A surface made of helix, strand and extended loop poses a mixed chemical problem: a binder must cover exposed nonpolar side chains while finding partners for the charges and backbone groups between them. Here that surface belongs to a copper chaperone from Flavobacteriaceae.

Target sequence: MKTLKIQIPNMQSSHCQMRVNSALSTISGVTNITTQSGEASIKVPNNTTSVAVIAVIEKAGYYVTNVGVNFPGMLFSADSNIQHVYS

The starting design, a three-helix minibinder of 71 residues: QSYMERRARIMLVERMGMDAMEAVERNPSREAEIERLAMRYLRQLRQARSVGEMKAIISRFQRELGRRFNQ

Computed backbone of the complex, before any changes:
């Protein structure tokens, strides 16, 4: 399992968050779906690609600007906007 | 900056992460070395201006992983 932190700028209101949550729920093996204004977090099997997840979000009418992928022990992000929580 | 470039960068960063984790699984005592190498190439990948450049960066990373860690 890996954790995806997904930046979704046009997902702001609670209604938008519910729609994205519902779309993400269709992904096989997905767990731990959380949303807040502009960001979703999910846990998925290692063989589930970020591109496939992005496609699900886009089909629901939302767009993705960044994905951070956390493999246990290592964090990989396409953008440097992720806050450091490590000392 | 373009949609397709953004998508490619996300895909290739994820691929880099998978390759790094596979190398760590084969070389558990060298995790810090592998992480430093991966982070160096990740910085380059974030700044690449074309998909071709991104692919070249990943290819170099994969070759260096093999050379240093006996893939």
């Amino acid at each position: 399992m890996k954790t995806l932190k997904i930046q979704i700028p046009n997902m702001q209101s609670s209604h938008c968050q519910m729609r994205v949550n519902s779309a993400l729920s269709t992904i096989s093996g997905v767990t731990n779906i959380t949303t807040q204004s502009g960001e979703a977090s999910i846990k998925v099997p290692n063989n589930t690609t970020s591109v496939a997840v992005i496609a699900v979000i886009e089909k629901a009418g939302y767009y993705v600007t960044n994905v951070g992928v956390n493999f246990p022990g290592m964090l990989f992000s396409a953008d440097s906007n992720i806050q450091h929580v490590y000392s | 900056q373009s949609y397709m470039e953004r998508r490619a960068r996300i895909m290739l960063v994820e691929r880099m992460g998978m390759d790094a984790m596979e190398a760590v699984e084969r070389n558990p005592s060298r995790e810090a070395e592998i992480e430093r190498l991966a982070m160096r190439y990740l910085r380059q990948l974030r700044q690449a201006r074309s998909v071709g450049e991104m692919k070249a960066i990943i290819s170099r990373f994969q070759r260096e992983l093999g050379r240093r860690f006996n893939q």

All structures and binding outcomes here are predictions, with no measurements behind them. Each trial alters the baseline, meaning the best design so far.

## Trial 1

Y3R + M21Y alters the binder's first helix. Tyr3 hydrogen-bonds to target Glu58, and Met21 rests against target Phe71 and Met74. The pair is expected to help and becomes the baseline.

Arg3 only grazes Glu58, whereas Tyr21 keeps both of methionine's partners and adds target Pro72. Binder Val24 also reaches Met74. A broad aromatic ring plausibly suits this nonpolar loop, although the trial does not separate the two changes.

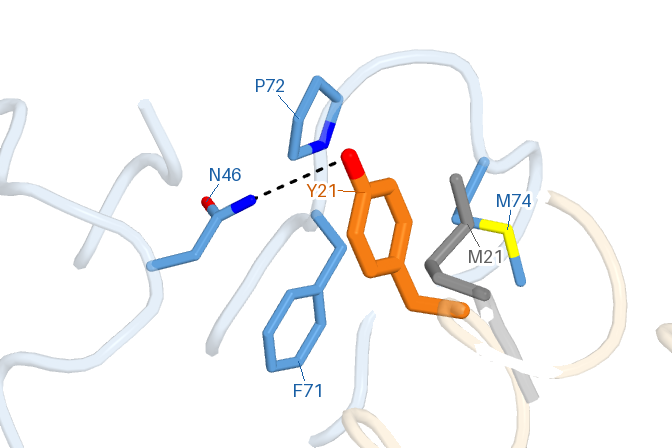
M21Y beside target Phe71, Pro72 and Met74, with the old side chain gray, the new one orange and target residues blue. Here and below, any dashes link polar atoms that lie close in one sampled model; only those that persist from model to model count as bonds in the text.

## Trial 2

Y21A + E35K + I58M involves all three helices. Tyr21 covers the target loop, Glu35 meets target Met74, Leu75 and Phe76 and hydrogen-bonds to the Leu75 backbone, and Ile58 has no lasting target contact. The modelled interaction gets much weaker.

Ala21 retains only target Phe71, while Lys35 bonds to the target backbone at Gly73 instead. Both the smaller nonpolar surface and the displaced hydrogen bond may contribute.

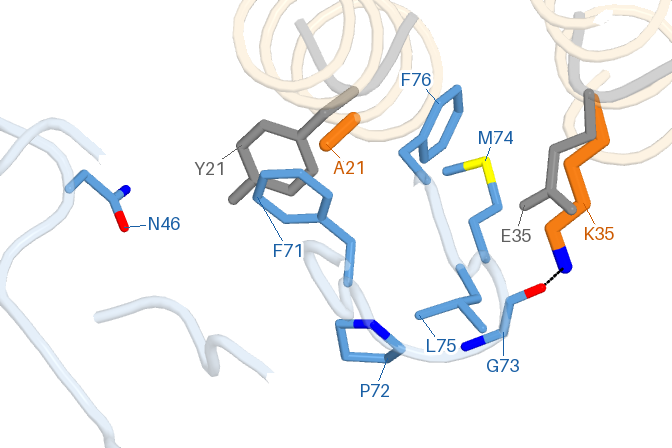
E35K and Y21A beside the target loop from Phe71 to Phe76.

## Trial 3

R3Y + Y21A + E22R replaces Arg3, which brushes target Glu58, the loop-covering Tyr21, and Glu22, which has no regular target partner. By the model, this variant is far less likely to bind.

Tyr3 recovers its hydrogen bond to Glu58, but Ala21 cannot reach target Pro72 or Met74, and binder Glu35 loses target Leu75. With the preceding trial, this points toward the missing ring as a cause.

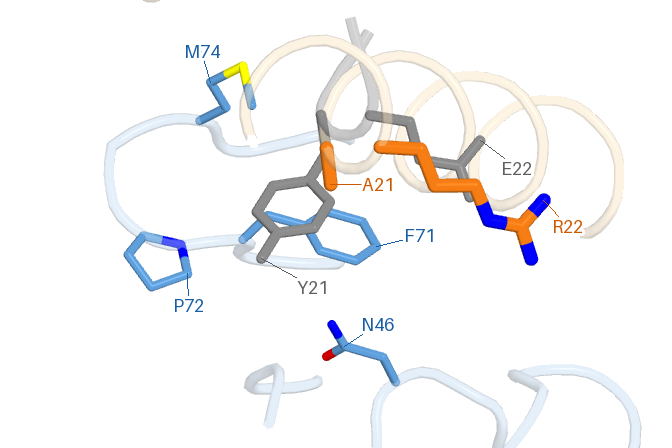
Y21A and E22R with target Asn46, Phe71, Pro72 and Met74.

## Trial 4

A8V + Y21M enlarges Ala8, which lies outside the interface, and restores methionine where Tyr21 meets target Phe71, Pro72 and Met74. The combination is expected to hurt.

Met21 holds only Phe71, and Val8 finds no target partner. Since Arg3 is still present, the result suggests that tyrosine supplies much of the gain in trial 1.

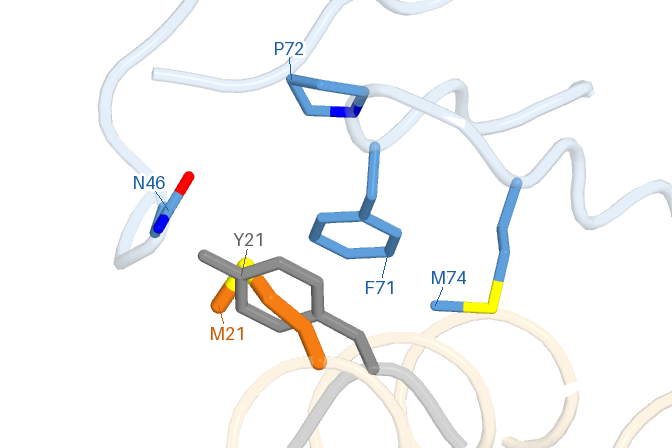
Y21M with target Phe71, Pro72 and Met74.

## Trial 5

In V13K + Y21L, lysine replaces a first-helix valine lying against target Ala78 and Asp79, and leucine replaces the ring on the target loop. Predicted binding weakens sharply.

Lys13 keeps Ala78 but forms no salt bridge with Asp79. Leu21 touches target Phe71 and Met74 but misses Pro72. Nonpolar character may be insufficient without the ring's shape, though the lysine could share the blame.

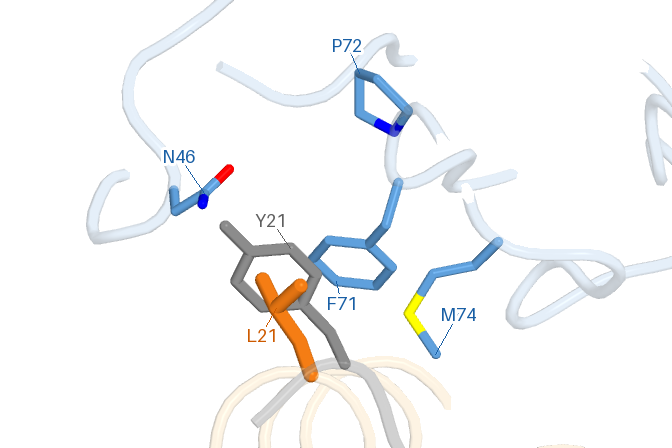
Y21L with target Phe71, Pro72 and Met74.

## Trial 6

I10Y + M11F puts two rings on the first helix, where Ile10 contacts target Ile54, Val67 and Ser80, and Met11 contacts target Val51. The modelled interaction becomes far weaker.

Tyr10 gains a hydrogen bond to the target's Thr65 backbone but loses Val67, and Phe11 scarcely reaches Val51. This patch between the target's helix and strand probably accommodates aliphatic groups better than bulky rings.

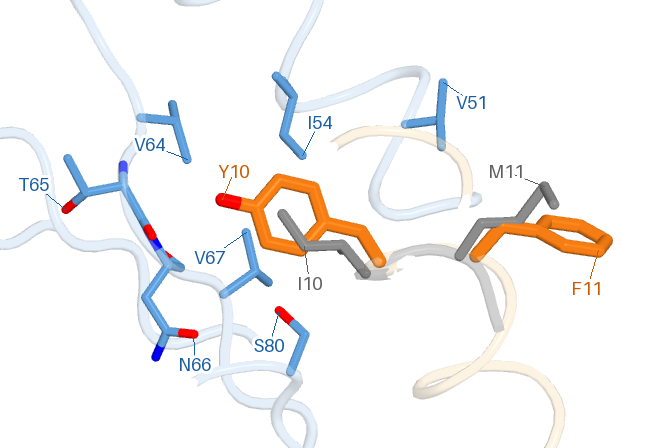
I10Y and M11F with target Val51, Ile54, Thr65 and Val67.

## Trial 7

I10Y + R46M replaces the same isoleucine, seated on target Ile54 and Val67, and a second-helix arginine that skims target Ser77, Asp79 and Ile82. Binding is much less likely, by the model.

No reliable arrangement of the complex emerges, so new contacts cannot be assigned. Tyr10 is a suspect because it recurs in two large losses.

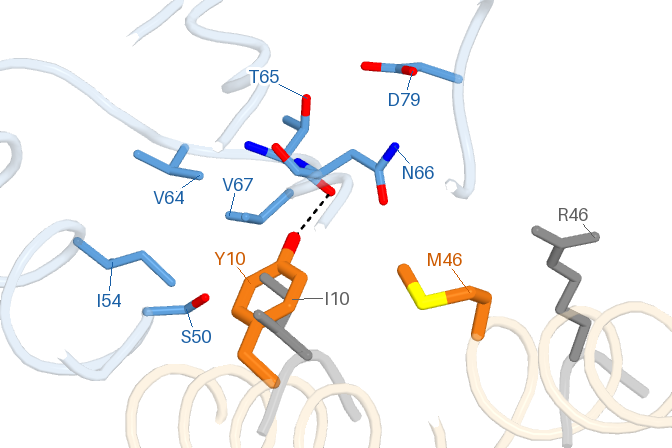
I10Y and R46M with target Ile54, Val67 and Asp79.

## Trial 8

E14D + E31Y + E35R changes three binder glutamates. Glu14 forms a salt bridge with target Lys2, hydrogen-bonds to the side chain and backbone of Ser50, and lies against Thr49 and Val69. Glu31 grazes target Gly73 and Met74, and Glu35 holds the target's Leu75 backbone. The set is expected to hurt greatly.

Asp14 preserves the polar bonds but loses the packing, presumably because it is one methylene shorter. Tyr31 meets Met74, while Arg35 shifts its backbone bond to Gly73. Either the shortening or the charge reversal could be costly.

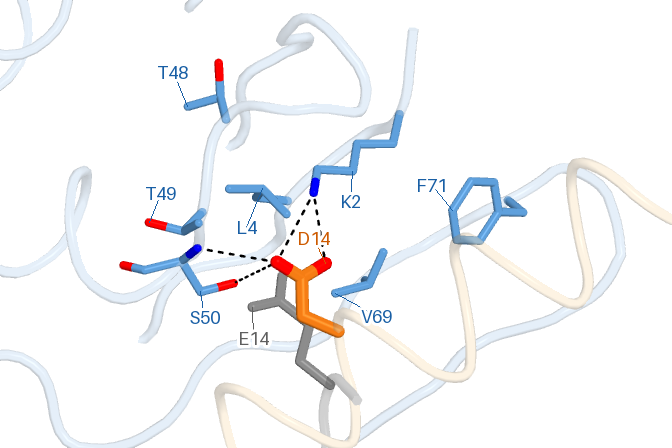
E14D with target Lys2, Thr49, Ser50 and Val69.

## Trial 9

R9E + Y21F reverses the charge of Arg9, currently without a steady target partner, and removes the hydroxyl from Tyr21 on the target loop. The modelled interaction gets weaker.

Phe21 keeps target Phe71 and Pro72, but both it and binder Val24 lose target Met74. The hydroxyl may help orient the ring, although an effect of Glu9 cannot be excluded.

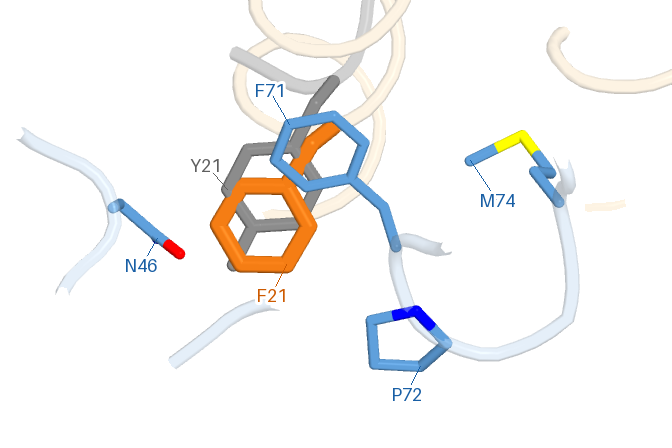
Y21F with target Asn46, Phe71, Pro72 and Met74.

## Trial 10

M18E + Y21M alters two first-helix residues that share target Phe71, with Met18 also touching target Asn46. The model makes this variant far less likely to bind.

Glu18 gains a salt bridge to target Lys2, yet Met21 misses target Pro72 and binder Glu35 loses its backbone bond. A new ion pair, which must compete with water, apparently does not repay a looser hold on the loop.

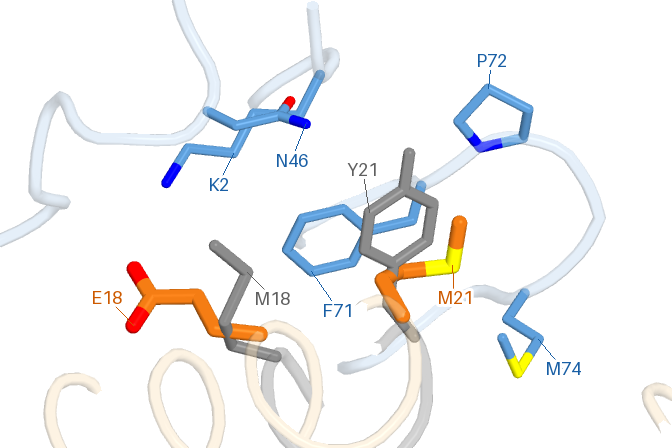
Y21M and M18E with target Lys2, Phe71, Pro72 and Met74.

## Trial 11

R7K + E35D + A38V makes three chemically conservative changes. Arg7 pairs with target Glu58, Glu35 bonds to target Leu75, and Ala38 sits against target Phe76. Together they are expected to hurt severely.

The predicted complex is too uncertain for its contacts to explain the loss. Shorter reach at binder positions 7 and 35, or crowding at 38, are possibilities only.

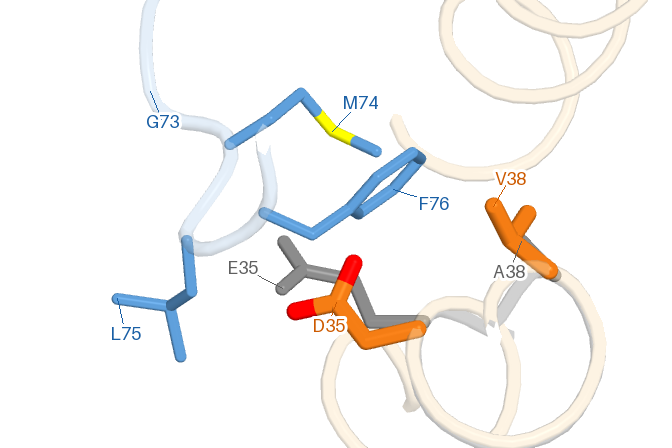
E35D and A38V laid onto the baseline's pose, with target Met74, Leu75 and Phe76.

## Trial 12

A20V + Y21F + E35K concerns three binder residues facing the target loop: Ala20 at Phe76, Tyr21 at Phe71, Pro72 and Met74, and Glu35 along Met74 to Phe76. Predicted binding weakens.

Val20 adds Met74, but Phe21 keeps only Phe71. Lys35 touches target Met74 and Tyr86 without a backbone bond. The extra packing seems insufficient to offset these losses.

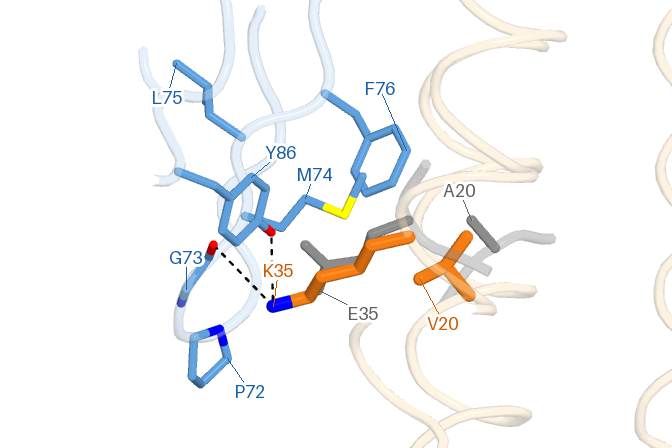
E35K and A20V with target Met74, Leu75, Phe76 and Tyr86.

## Trial 13

E14N + E35I + R46K replaces the glutamate at target Lys2 and Ser50, the glutamate at target Leu75, and the arginine loosely adjoining target Asp79. Binding becomes much less likely, by the model.

The binder has no dependable placement from which to read contacts. Removing two anchoring carboxylates at once is a plausible cause.

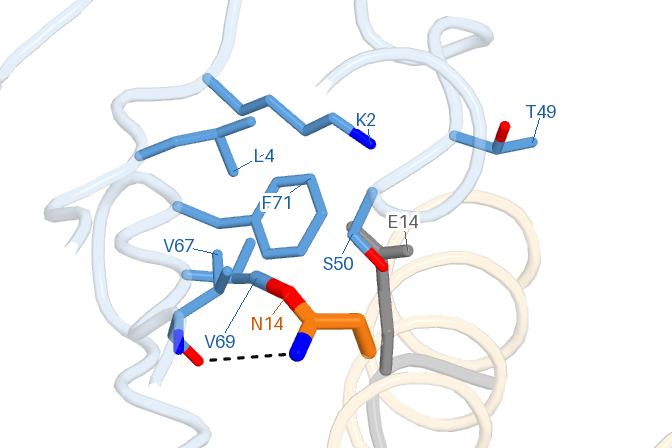
E14N with target Lys2, Thr49, Ser50 and Val69.

## Trial 14

M11A + M16L + R46K replaces Met11, which rests on target Val51, Met16, which lacks a steady contact, and Arg46, which skims target Ser77, Asp79 and Ile82. The modelled interaction gets stronger, and all three changes enter the baseline.

Leu16 now lies against target Phe76 and Lys46 against Ile82, while Ala11 nearly relinquishes Val51. The added packing may outweigh that loss, but no single change can take the credit.

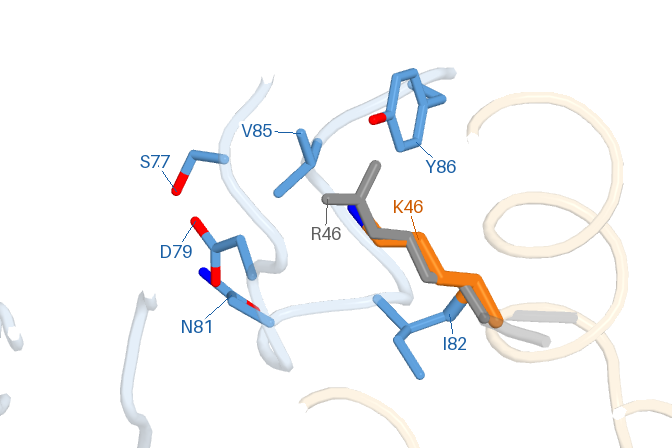
R46K with target Ser77, Asp79 and Ile82.

## Trial 15

E35K + G52A changes the glutamate bonded to target Leu75 and a third-helix glycine outside the interface. The pair is expected to hurt.

Lys35 abandons target Leu75 and Phe76 and bonds to the Gly73 backbone, while Ala52 remains unengaged. A carboxylate accepts hydrogen bonds whereas lysine donates them, which probably explains why it cannot hold the loop in the same way.

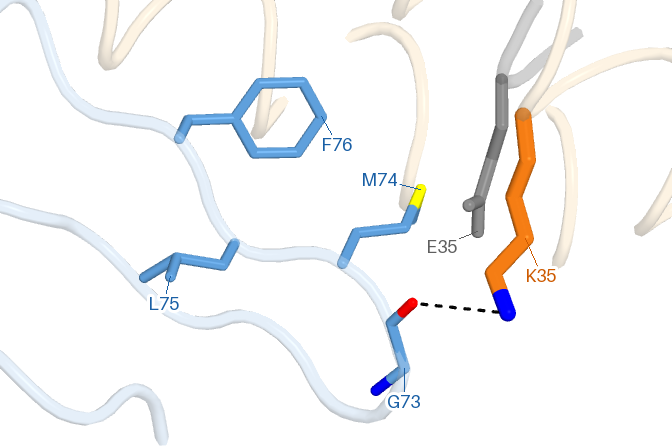
E35K with target Gly73, Met74, Leu75 and Phe76.

## Trial 16

M18N + L42N introduces two amides. Met18 contacts target Asn46 and Phe71, while Leu42, on the second helix, only brushes target Ser77 and Asp79. The modelled interaction weakens greatly.

Asn42 settles against target Phe76, but Asn18 makes only glancing contacts, and binder Tyr21 loses a hydrogen bond that it makes to Asn46 in the baseline. Uncovering Phe71 is a likely cost.

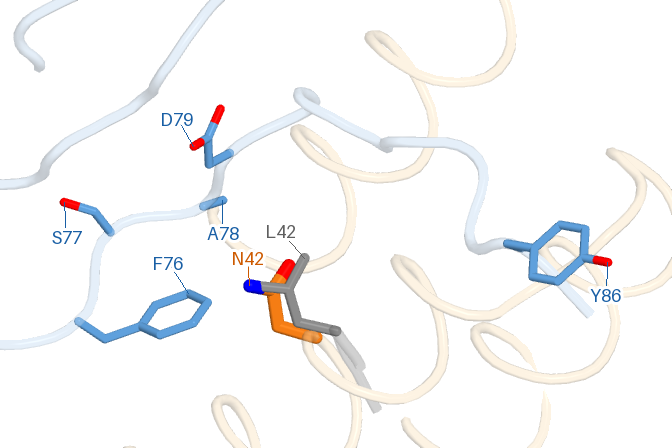
L42N with target Phe76, Ser77 and Asp79.

## Trial 17

Q1E + E31A + L42N changes the unengaged terminal Gln1, Glu31 at the edge of target Gly73 and Met74, and Leu42, lightly touching target Ser77 and Asp79. By the model, this variant is more likely to bind, and it becomes the baseline.

Asn42 meets target Phe76 and hydrogen-bonds to the Asp79 backbone, while Glu1 and Ala31 make no lasting contact. Binder Arg6 and Arg9 gain bonds to the target backbone at Val64 and Thr65, respectively. Asn42 may contribute to the gain, and its presence here implicates M18N in the preceding loss.

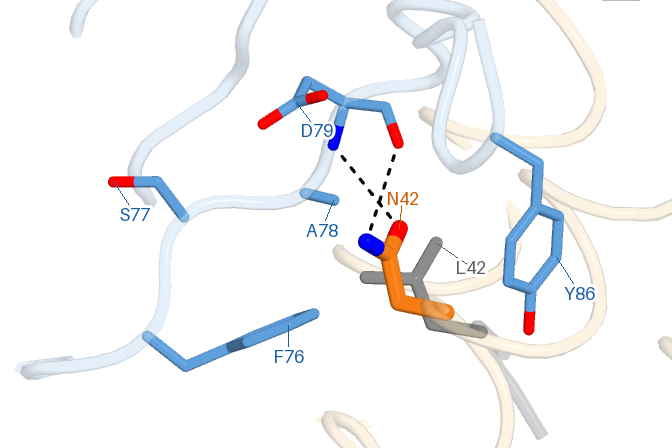
L42N with target Phe76, Ser77, Ala78 and Asp79.

## What the site asks of a binder

The best design carries Q1E + Y3R + M11A + M16L + M21Y + E31A + L42N + R46K. Its interface is confidently modelled, and it is predicted to be far more likely to bind than the starting design.

Final sequence: ESRMERRARIALVERLGMDAYEAVERNPSRAAEIERLAMRYNRQLKQARSVGEMKAIISRFQRELGRRFNQ

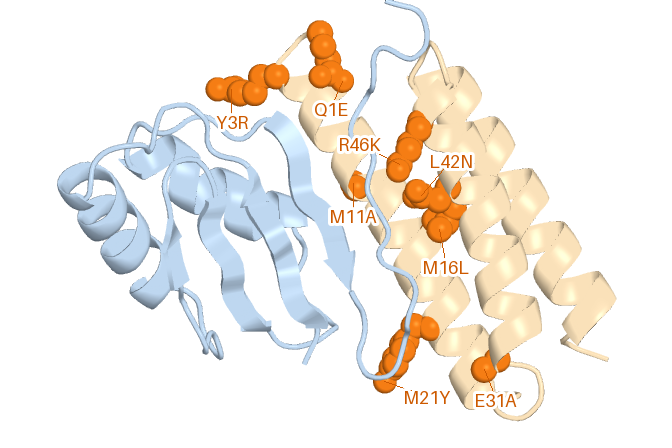
The final complex, with the target pale blue, the binder pale orange and side chains that differ from the start as orange spheres.

The predictions favor nonpolar cover for the target loop: binder Tyr21 and Met18 at target Phe71, with the tyrosine extending over Pro72 and Met74, and binder Leu16, Ala38 and Met39 around target Phe76. Binder Ile10 supplies compact aliphatic packing against target Ile54 and Val67.

They also favor polar groups of suitable reach. Binder Glu14 serves target Lys2 and Ser50, and binder Glu35 and Asn42 bond to the loop's backbone. In the final model, binder Arg6 and Arg7 pair with target Glu58, and binder Lys46 with target Asp79.

The predictions disfavor designs that replace Tyr21, put tyrosine at position 10, make position 18 polar, or shorten, neutralize or reverse the charge of Glu35. Aspartate and asparagine at position 14 also accompany large losses. Because every trial combines changes, each of these preferences remains an inference.